# Notebook: fitting a nanobody to a ridge of small and charged side chains

The target was an ankyrin repeat domain-containing protein from Actinomycetes, possibly one domain of a longer chain. The binder was a nanobody, a single antibody domain that makes contact mostly through three loops. All structures here, and every change in binding, are a computer model's predictions; nothing was measured at the bench.

Target sequence: MSEPDSTSSEPVELRRRAARGDQDAIDELVELAGSRHDLDELRSFADAGSSDAVDILVELAGERGDRAELQRLAAAGSQDAADILEELDS

Starting binder sequence: QVQLQESGGGLVQAGGSLRLSCAASGSSGSFLLMGWYRQAPGKQREFVAISIGGNVEYAGSVKGRFTISRDNAKNTVYLQMNSLEPEDTAVYYCNVLYKLKAYWGQGTQVTVSA

Modelled complex:
Amino acid sequence: MSEPDSTSSEPVELRRRAARGDQDAIDELVELAGSRHDLDELRSFADAGSSDAVDILVELAGERGDRAELQRLAAAGSQDAADILEELDS
Amino acid sequence: QVQLQESGGGLVQAGGSLRLSCAASGSSGSFLLMGWYRQAPGKQREFVAISIGGNVEYAGSVKGRFTISRDNAKNTVYLQMNSLEPEDTAVYYCNVLYKLKAYWGQGTQVTVSA
């Protein structure tokens, strides 16, 4: 039952660690951004090289039927985004 | 290869202000994860401010006095430092996260005299 304190300081600490390249903090912050649907933060991590962030963006875009986002992700190289976009068009 | 160049440091009296700049270059990508850290003599490097996407965060000791901002067209991050105190004396480093690795500048000295 021991969970991290849910106060506003938790994302701040993760951002501090992520900014200096702490891989565990990057992974956790990407997961949190996904659960909060923080698209700007997810896109920032995708640009920084996080494949997990790309996967989450594709999943969210697919759930919403967001064709414009799926097209951008497919153009950036995501085969999953291309596959989902094709399914939506059928 | 990522290159970072800080500028704007110097000597200032307590209560004064400085504006630091850091330009990132040497890559075709955008730099959307940029921040500032500082290191005082004999201490470890400590977090000052970060800009990640639409989120900005500050160390508690600088909140309300320092402001981070970015010019994405220039891949440049700024740190406006107001109401400076002698305890702010440190070498200030900018950083970016790129390909999941942190890249650091050489630092710029900020000295705040009483």
């Amino acid at each position: 039952m021991s969970e991290p304190d849910s106060t506003s300081s938790e994302p701040v600490e993760l951002r501090r660690r992520a900014a200096r390249g702490d891989q565990d903090a990057i992974d956790e912050l990407v997961e949190l951004a996904g659960s909060r649907h923080d698209l700007d933060e997810l896109r920032s991590f995708a640009d920084a090289g996080s494949s997990d962030a790309v996967d989450i963006l594709v999943e969210l875009a697919g759930e919403r039927g967001d064709r414009a986002e799926l097209q951008r992700l497919a153009a950036a190289g995501s085969q999953d985004a291309a596959d989902i976009l094709e399914e939506l068009d059928s | 290869q990522v290159q970072l160049q800080e500028s704007g440091g110097g000597l200032v009296q307590a209560g004064g202000s400085l504006r630091l700049s850091c330009a990132a270059s040497g890559s075709s990508g955008s730099f959307l994860l940029m921040g500032w850290y500082r290191q005082a003599p004999g201490k470890q490097r400590e977090f000052v401010a970060i800009s990640i996407g639409g989120n900005v965060e500050y160390a508690g000791s600088v909140k309300g006095r320092f402001t981070i901002s970015r010019d994405n067209a220039k891949n440049t991050v700024y740190l406006q430092m107001n109401s400076l105190e002698p305890e702010d004396t440190a070498v200030y480093y900018c950083n970016v996260l790129y390909k999941l690795k942190a890249y650091w500048g050489q630092g710029t000295q900020v000295t705040v005299s009483a």

Residues are numbered sequentially along each chain, not by an antibody scheme.

The site posed a mixed chemical problem. Target residues Ala18, Ala19, Ile26, Phe45 and Ala48 offered a nonpolar surface with little relief, while Arg15, Arg16 and Arg20 brought positive charge, Glu41 and Asp47 negative charge, and Ser44 a small polar group. A binder had to bury greasy side chains against the first group and satisfy the others at the edges.

In the starting model, the binder's first loop placed Leu32 and Leu33 near target Ser44, with Leu33 also on Phe45. The second loop set Ile52 and Glu57 by Arg15. The third loop laid Leu97 and Leu100 over Ile26, and Ala102 sat on Arg20. Each step below was compared with the template, meaning the best design at that point.

## Step 1: L97F

The replacement put phenylalanine at Leu97, in the middle of the binder's third loop. All told, the L97F variant was predicted to bind the target far more weakly. Leu97 had packed on target residues Ile26, Phe45 and Ala48; with Phe97 the model settled on no reliable placement, so no new contacts can be read. A likely reason is size: the flat aromatic ring may not have fitted where the branched leucine did. The template stayed as it was.

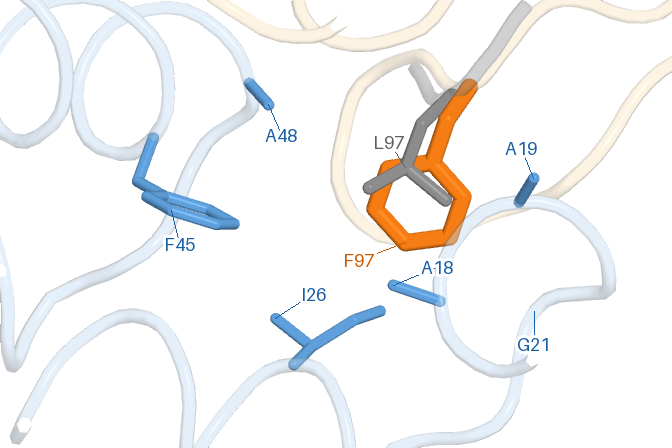
Close-up of L97F, with the old side chain in gray, the new one in orange, and target residues including Ala18, Ile26, Phe45 and Ala48 in blue. Dashes in these pictures mark polar contacts in a single prediction; the text goes by what most predictions agree on, which may be fewer bonds.

## Step 2: L32S + L33D + G53Q + A102Y

Four replacements came together: two in the first loop, one in the second and one late in the third. Given L32S + L33D + G53Q + A102Y, the model would expect binding that is greatly diminished. In the template, Leu32 packed on target Ser44 and Asp47, Leu33 on Ser44 and Phe45, and Ala102 on Arg20, while the backbone of Gly53 hydrogen-bonded to Ser44. No dependable arrangement replaced these. Swapping two leucines for polar and charged side chains probably cost nonpolar burial, but the four effects cannot be separated. The template was kept.

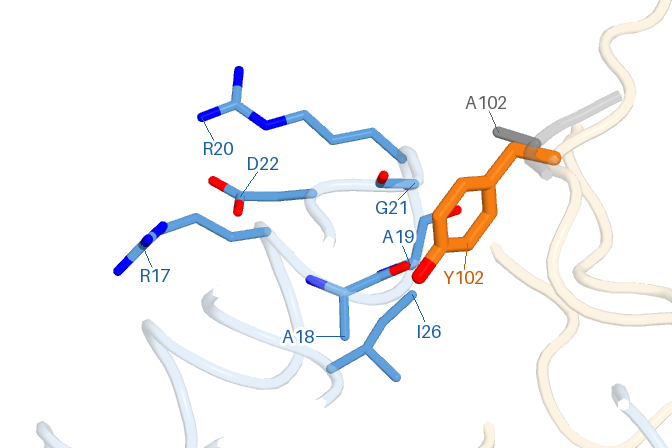
Close-up of A102Y, the variant laid onto the earlier design's pose, with target residues including Ala18, Ala19, Arg20 and Ile26.

## Step 3: L33I + G53N + E57D + K99Q

This set touched all three loops: Leu33 in the first, Gly53 and Glu57 in the second, Lys99 in the third. The L33I + G53N + E57D + K99Q form of the binder was predicted to grip the target more tightly. Ile33 packed on target Ala18 and Ala19 instead of Ser44 and Phe45, and Leu32 gained Phe45 and Ala48 while giving up Asp47. Asn53 hydrogen-bonded to Ser44, where Gly53 had used only its backbone. Gln99 kept the backbone pairing with Ala48. Asp57 made only a faint contact with Val12 here, without Glu57's salt bridge to Arg15, though later models of this template showed that bridge restored. The better nonpolar fit may explain the gain, but no single replacement can claim it. This variant became the template.

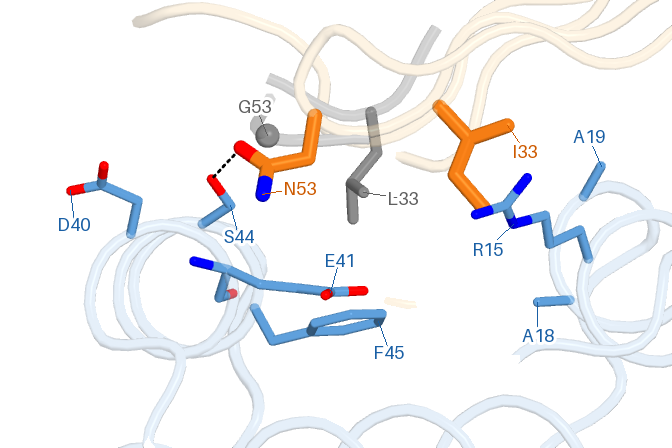
Close-up of L33I and G53N, with target residues including Ala18, Ala19, Ser44 and Phe45.

## Step 4: I33L + A102S

One replacement returned leucine to position 33 in the first loop; the other put serine at Ala102 in the third. I33L + A102S on the binder: predicted binding sharply down vs. the running best. Ile33 had packed on target Ala18 and Ala19, and Ala102 on Arg20. The model gave no trustworthy placement for either new side chain. Leucine is as greasy as isoleucine but differently branched, so shape could matter at 33; equally, the added hydroxyl at 102 could be at fault. The pair leaves this open, and the template was retained.

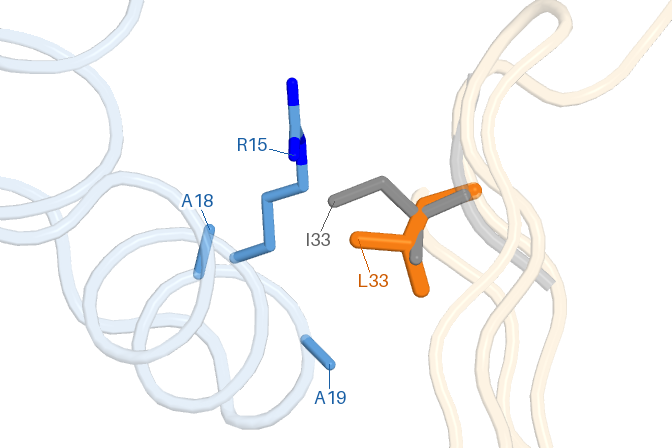
Close-up of I33L, with target residues Arg15, Ala18 and Ala19.

## Step 5: S30P + I52L

Proline replaced Ser30 in the first loop, and leucine replaced Ile52 in the second. All told, the S30P + I52L variant was predicted to bind the target more strongly. Position 30 had no steady contact with the target before or after, and position 52 packed on target Arg15 in both cases. The contacts therefore do not explain the gain. Proline does restrict a backbone, which might have steadied the loop, but that is only a possibility. Both replacements were carried forward.

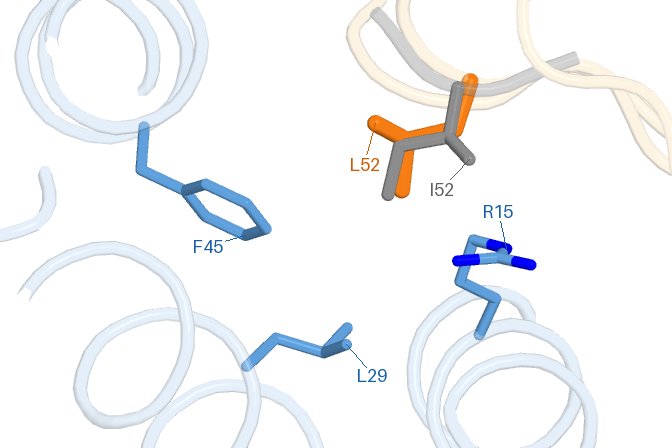
Close-up of I52L, with target residues Arg15, Leu29 and Phe45.

## Step 6: D57E + L97I

Asp57, in the second loop, was lengthened to glutamate, and Leu97, in the third, became isoleucine. Given D57E + L97I, the model would expect binding that is diminished. Glu57 kept both of Asp57's contacts, packing on target Val12 and a salt bridge with Arg15. Position 97 did change: Leu97 had packed on Ile26, whereas Ile97 packed on Ala18 and Ala19. Pro30 also gained contact with Asp47. Losing the nonpolar match with Ile26 is a plausible cause, though the glutamate was never tested apart from it. The template did not change.

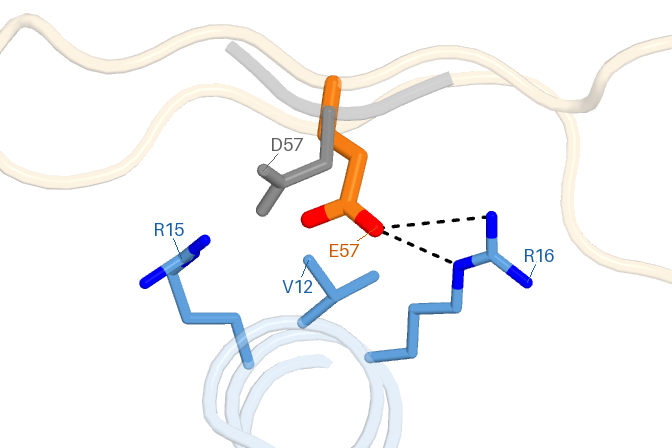
Close-up of D57E, with target residues Val12, Arg15 and Arg16.

## Step 7: D57Q + L97F

The same two positions were replaced again, with glutamine at 57 and phenylalanine at 97. The D57Q + L97F form of the binder was predicted to grip the target far less tightly. In the template, Asp57 held its salt bridge with target Arg15 and Leu97 lay on Ile26; neither new side chain was placed with any confidence. Glutamine is uncharged and cannot form that salt bridge, and the phenylalanine again brought a bulky ring. How much each contributed is unknown. The template carried on unaltered.

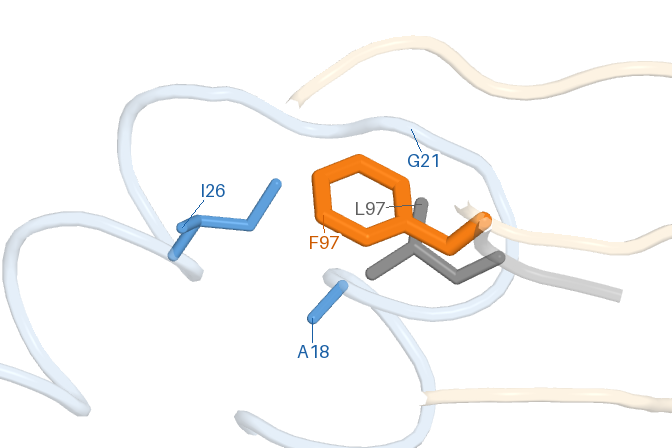
Close-up of L97F, with target residues Ala18, Gly21 and Ile26.

## Step 8: F31I

A single replacement put isoleucine at Phe31 in the first loop, next to the contact residue Leu32. F31I on the binder: predicted binding up vs. the running best. Neither Phe31 nor Ile31 made a steady contact with the target, so the interface offers no direct explanation. The effect may have come through the loop itself, since position 31 adjoins residues that do touch the target. F31I was carried forward.

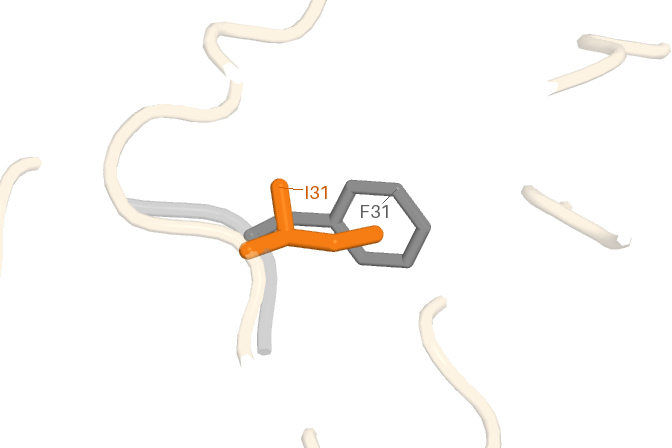
Close-up of F31I, with no target residue close enough to be drawn.

## Step 9: G54K + V56L + K101Q

Lysine replaced Gly54 and leucine replaced Val56, both in the second loop, while glutamine replaced Lys101 in the third. All told, the G54K + V56L + K101Q variant was predicted to bind the target more strongly. None of the three positions had a steady target contact before or after. The contacts give no reason for the gain, and it cannot be divided among the three. All were kept in the new template.

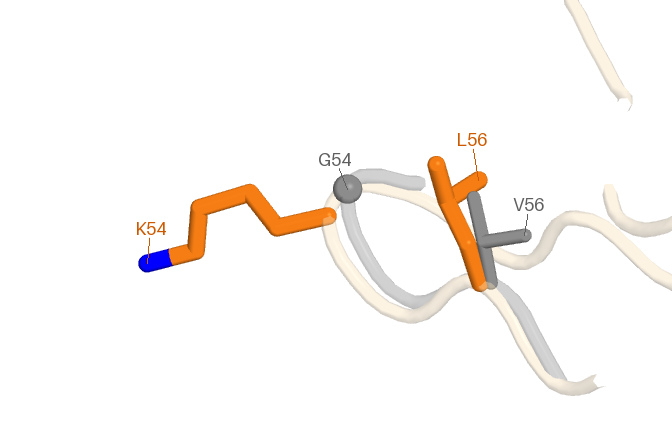
Close-up of G54K and V56L, with no target residue close enough to be drawn.

## Step 10: N53L + D57Y + L97I + Q99R

Two replacements fell in the second loop, at Asn53 and Asp57, and two in the third, at Leu97 and Gln99. Given N53L + D57Y + L97I + Q99R, the model would expect binding that is much diminished. The template had Asn53 hydrogen-bonded to target Ser44, Asp57 bridged to Arg15, Leu97 on Ile26, and Gln99 only grazing Ala48. The variant had no reliable pose. Leucine and tyrosine removed a polar partner and a negative charge, respectively, which probably hurt, but the blame is shared among four changes. The template remained in place.

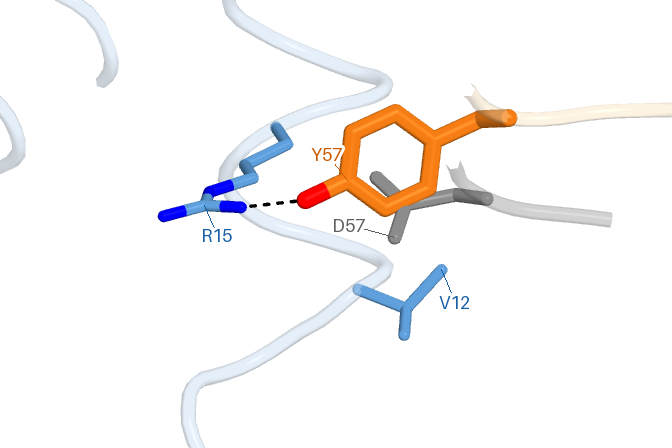
Close-up of D57Y, with target residues Val12 and Arg15.

## Step 11: L32G

The only replacement here cut Leu32, in the first loop, down to glycine. The L32G form of the binder was predicted to grip the target far less tightly. Leu32 had packed on target Ser44, Phe45 and Ala48; Gly32 made just slight contact with Ser44 and Asp47. Ile33 shifted onto Phe45 and lost Ala18, Asn53 lost its hydrogen bond to Ser44, and Asn55 came away from Arg15. New contacts from Pro30 to Asp47 and Leu52 to Glu41 did not make up for this. Glycine has no side chain to bury, which fits the loss. Leu32 stayed in the template.

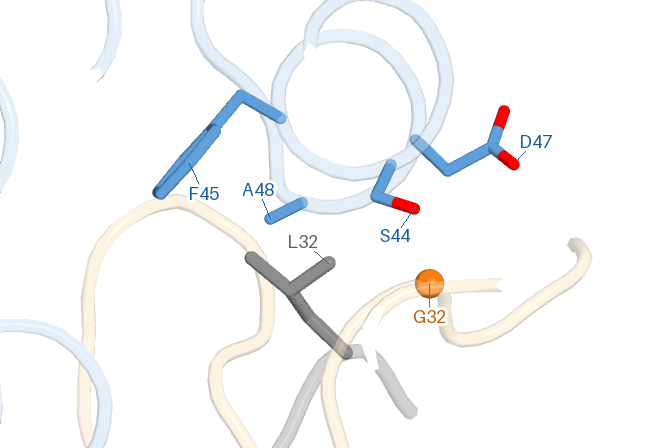
Close-up of L32G, with target residues Ser44, Phe45, Asp47 and Ala48.

## Step 12: N53D

Aspartate replaced Asn53 in the second loop, a change of charge with little change of size. N53D on the binder: predicted binding flat vs. the running best. Asn53 and Asp53 both hydrogen-bonded to target Ser44, and that shared contact probably accounts for the similar result. With no clear gain, the template kept asparagine.

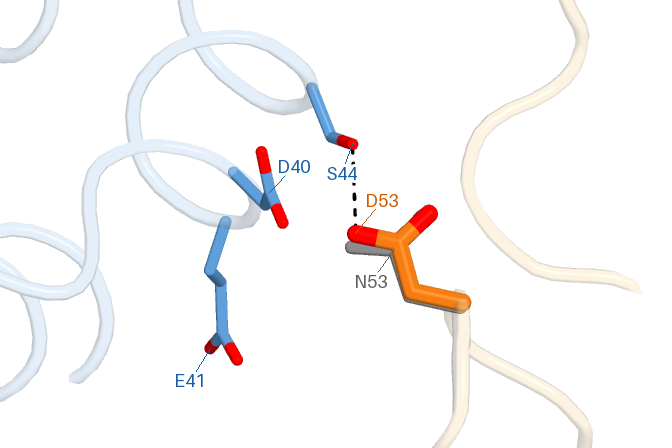
Close-up of N53D, with target residues Asp40, Glu41 and Ser44.

## Step 13: L100N

Asparagine replaced Leu100 in the third loop, a polar side chain of similar size for a greasy one. All told, the L100N variant was predicted to bind the target far more weakly. Leu100 had packed on target Ile26, Ala48, Gly49 and Ser50, with its backbone hydrogen-bonded to Gln23. Asn100 kept a hydrogen bond to Gln23 and the packing on Ile26 but lost the rest, and the binder's Tyr37 and Trp104 lost their packing on Arg20. A new salt bridge from Lys54 to Asp40 did not compensate. A polar group is poorly suited to nonpolar packing, the likeliest reason. The template was left alone.

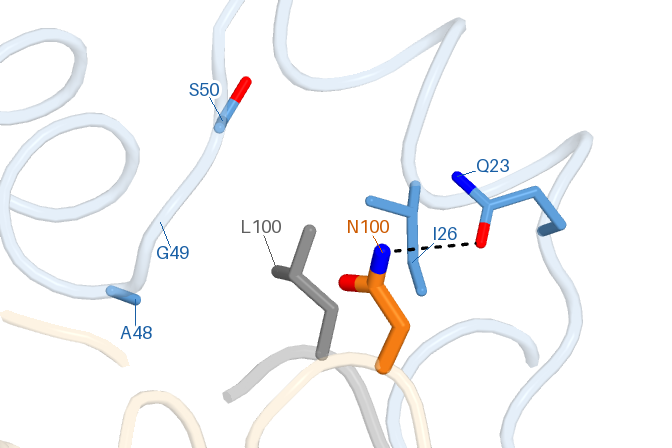
Close-up of L100N, with target residues Gln23, Ile26, Ala48, Gly49 and Ser50.

## Step 14: A102F

Phenylalanine replaced Ala102, near the end of the third loop. Given A102F, the model would expect binding that is greatly diminished. Ala102 had packed on target Arg20; no believable position was found for Phe102. The much larger side chain probably had too little room. Alanine stayed in the template.

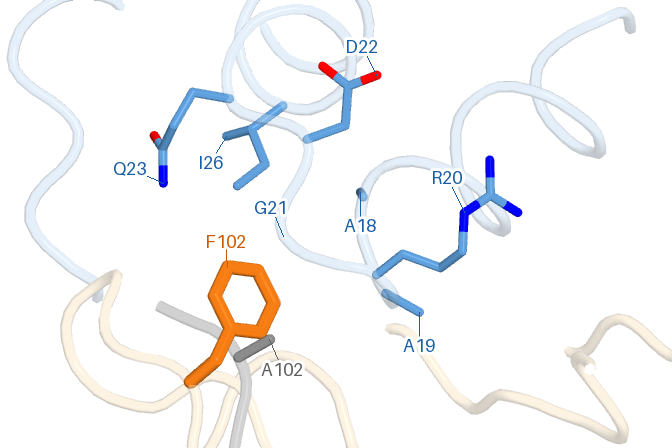
Close-up of A102F, with target residues including Ala19, Arg20, Gln23 and Ile26.

## Step 15: L32A + L100F

Leu32 in the first loop was trimmed to alanine, and Leu100 in the third became phenylalanine. The L32A + L100F form of the binder was predicted to grip the target far less tightly. These leucines had covered target Phe45 and Ala48 from one loop and Ile26, Ala48, Gly49 and Ser50 from the other. The variant's pose was too uncertain to interpret. One side chain became too small to cover as much and the other became bulkier; either could have done the harm. The template was unchanged.

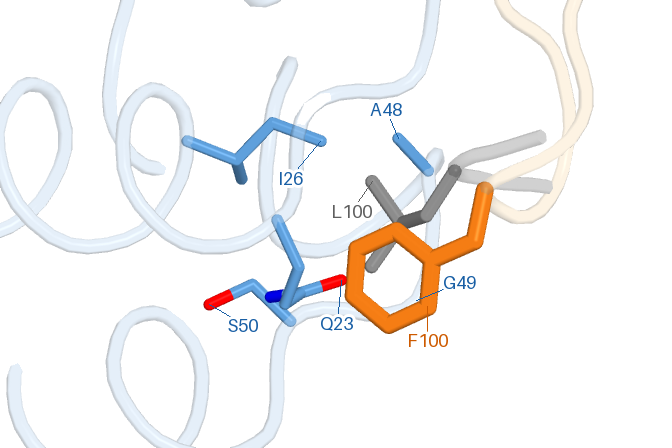
Close-up of L100F, with target residues Gln23, Ile26, Ala48, Gly49 and Ser50.

## Step 16: I33Y + N53L + D57V + L100H

Four replacements spanned the three loops, at Ile33, Asn53, Asp57 and Leu100. I33Y + N53L + D57V + L100H on the binder: predicted binding far down vs. the running best. The template's packing on target Ala18 and Ala19, hydrogen bond to Ser44, salt bridge with Arg15 and cover over Ile26 were all put at risk together, and no firm pose emerged. Valine cannot replace aspartate's charge, one probable cost among several that cannot be separated. The template again held.

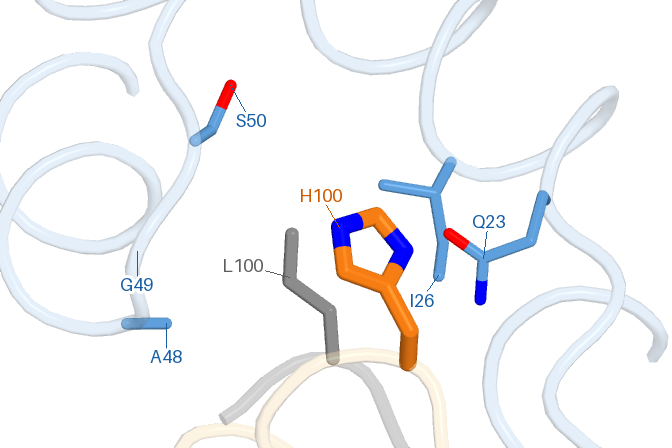
Close-up of L100H, the variant laid onto the earlier design's pose, with target residues Gln23, Ile26, Ala48, Gly49 and Ser50.

## The design that stood at the end

The best design was the template set in Step 9, predicted to bind far more strongly than the starting binder. It carried S30P, F31I, L33I, I52L, G53N, G54K, V56L, E57D, K99Q and K101Q.

Final binder sequence: QVQLQESGGGLVQAGGSLRLSCAASGSSGPILIMGWYRQAPGKQREFVAISLNKNLDYAGSVKGRFTISRDNAKNTVYLQMNSLEPEDTAVYYCNVLYQLQAYWGQGTQVTVSA

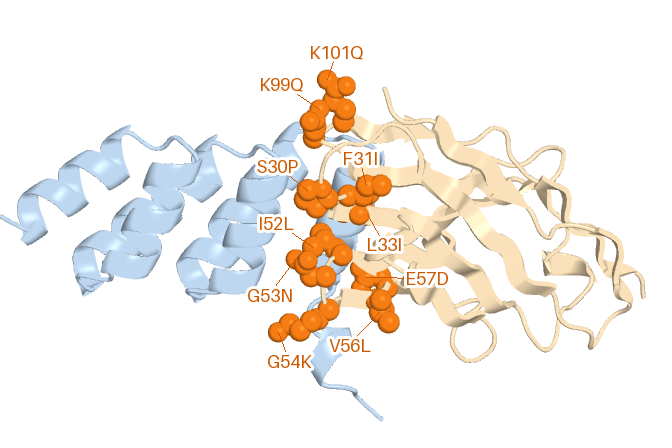
The whole final complex, with the target in pale blue, the binder in pale orange, and the side chains that differ from the start as orange spheres.

## What this target wants from a binder

The predictions favor a nonpolar core built from two loops. Leu32 and Leu100 have the clearest support, since L32G and L100N each failed badly alone: both positions call for a leucine-sized greasy side chain, over Phe45 and Ala48 for the first and Ile26 through Ser50 for the second. Position 97 also favors leucine, with phenylalanine heavily penalized on its own and isoleucine seen only in weaker combinations. At 33, isoleucine against Ala18 and Ala19 looks best, though every test there was mixed with other changes.

Around that core, the predictions favor small and polar choices. Position 102 wants alanine beside Arg20, and a large aromatic should be avoided. Position 53 accepts asparagine or aspartate, both of which reach Ser44. A negative charge at 57 suits Arg15; aspartate was the version carried forward, but its advantage over glutamate was never isolated.

Finally, changes at positions 31, 54, 56 and 101 accompanied predicted gains without steady contacts, so residues beside an interface deserve testing too, even when the model cannot say why they help.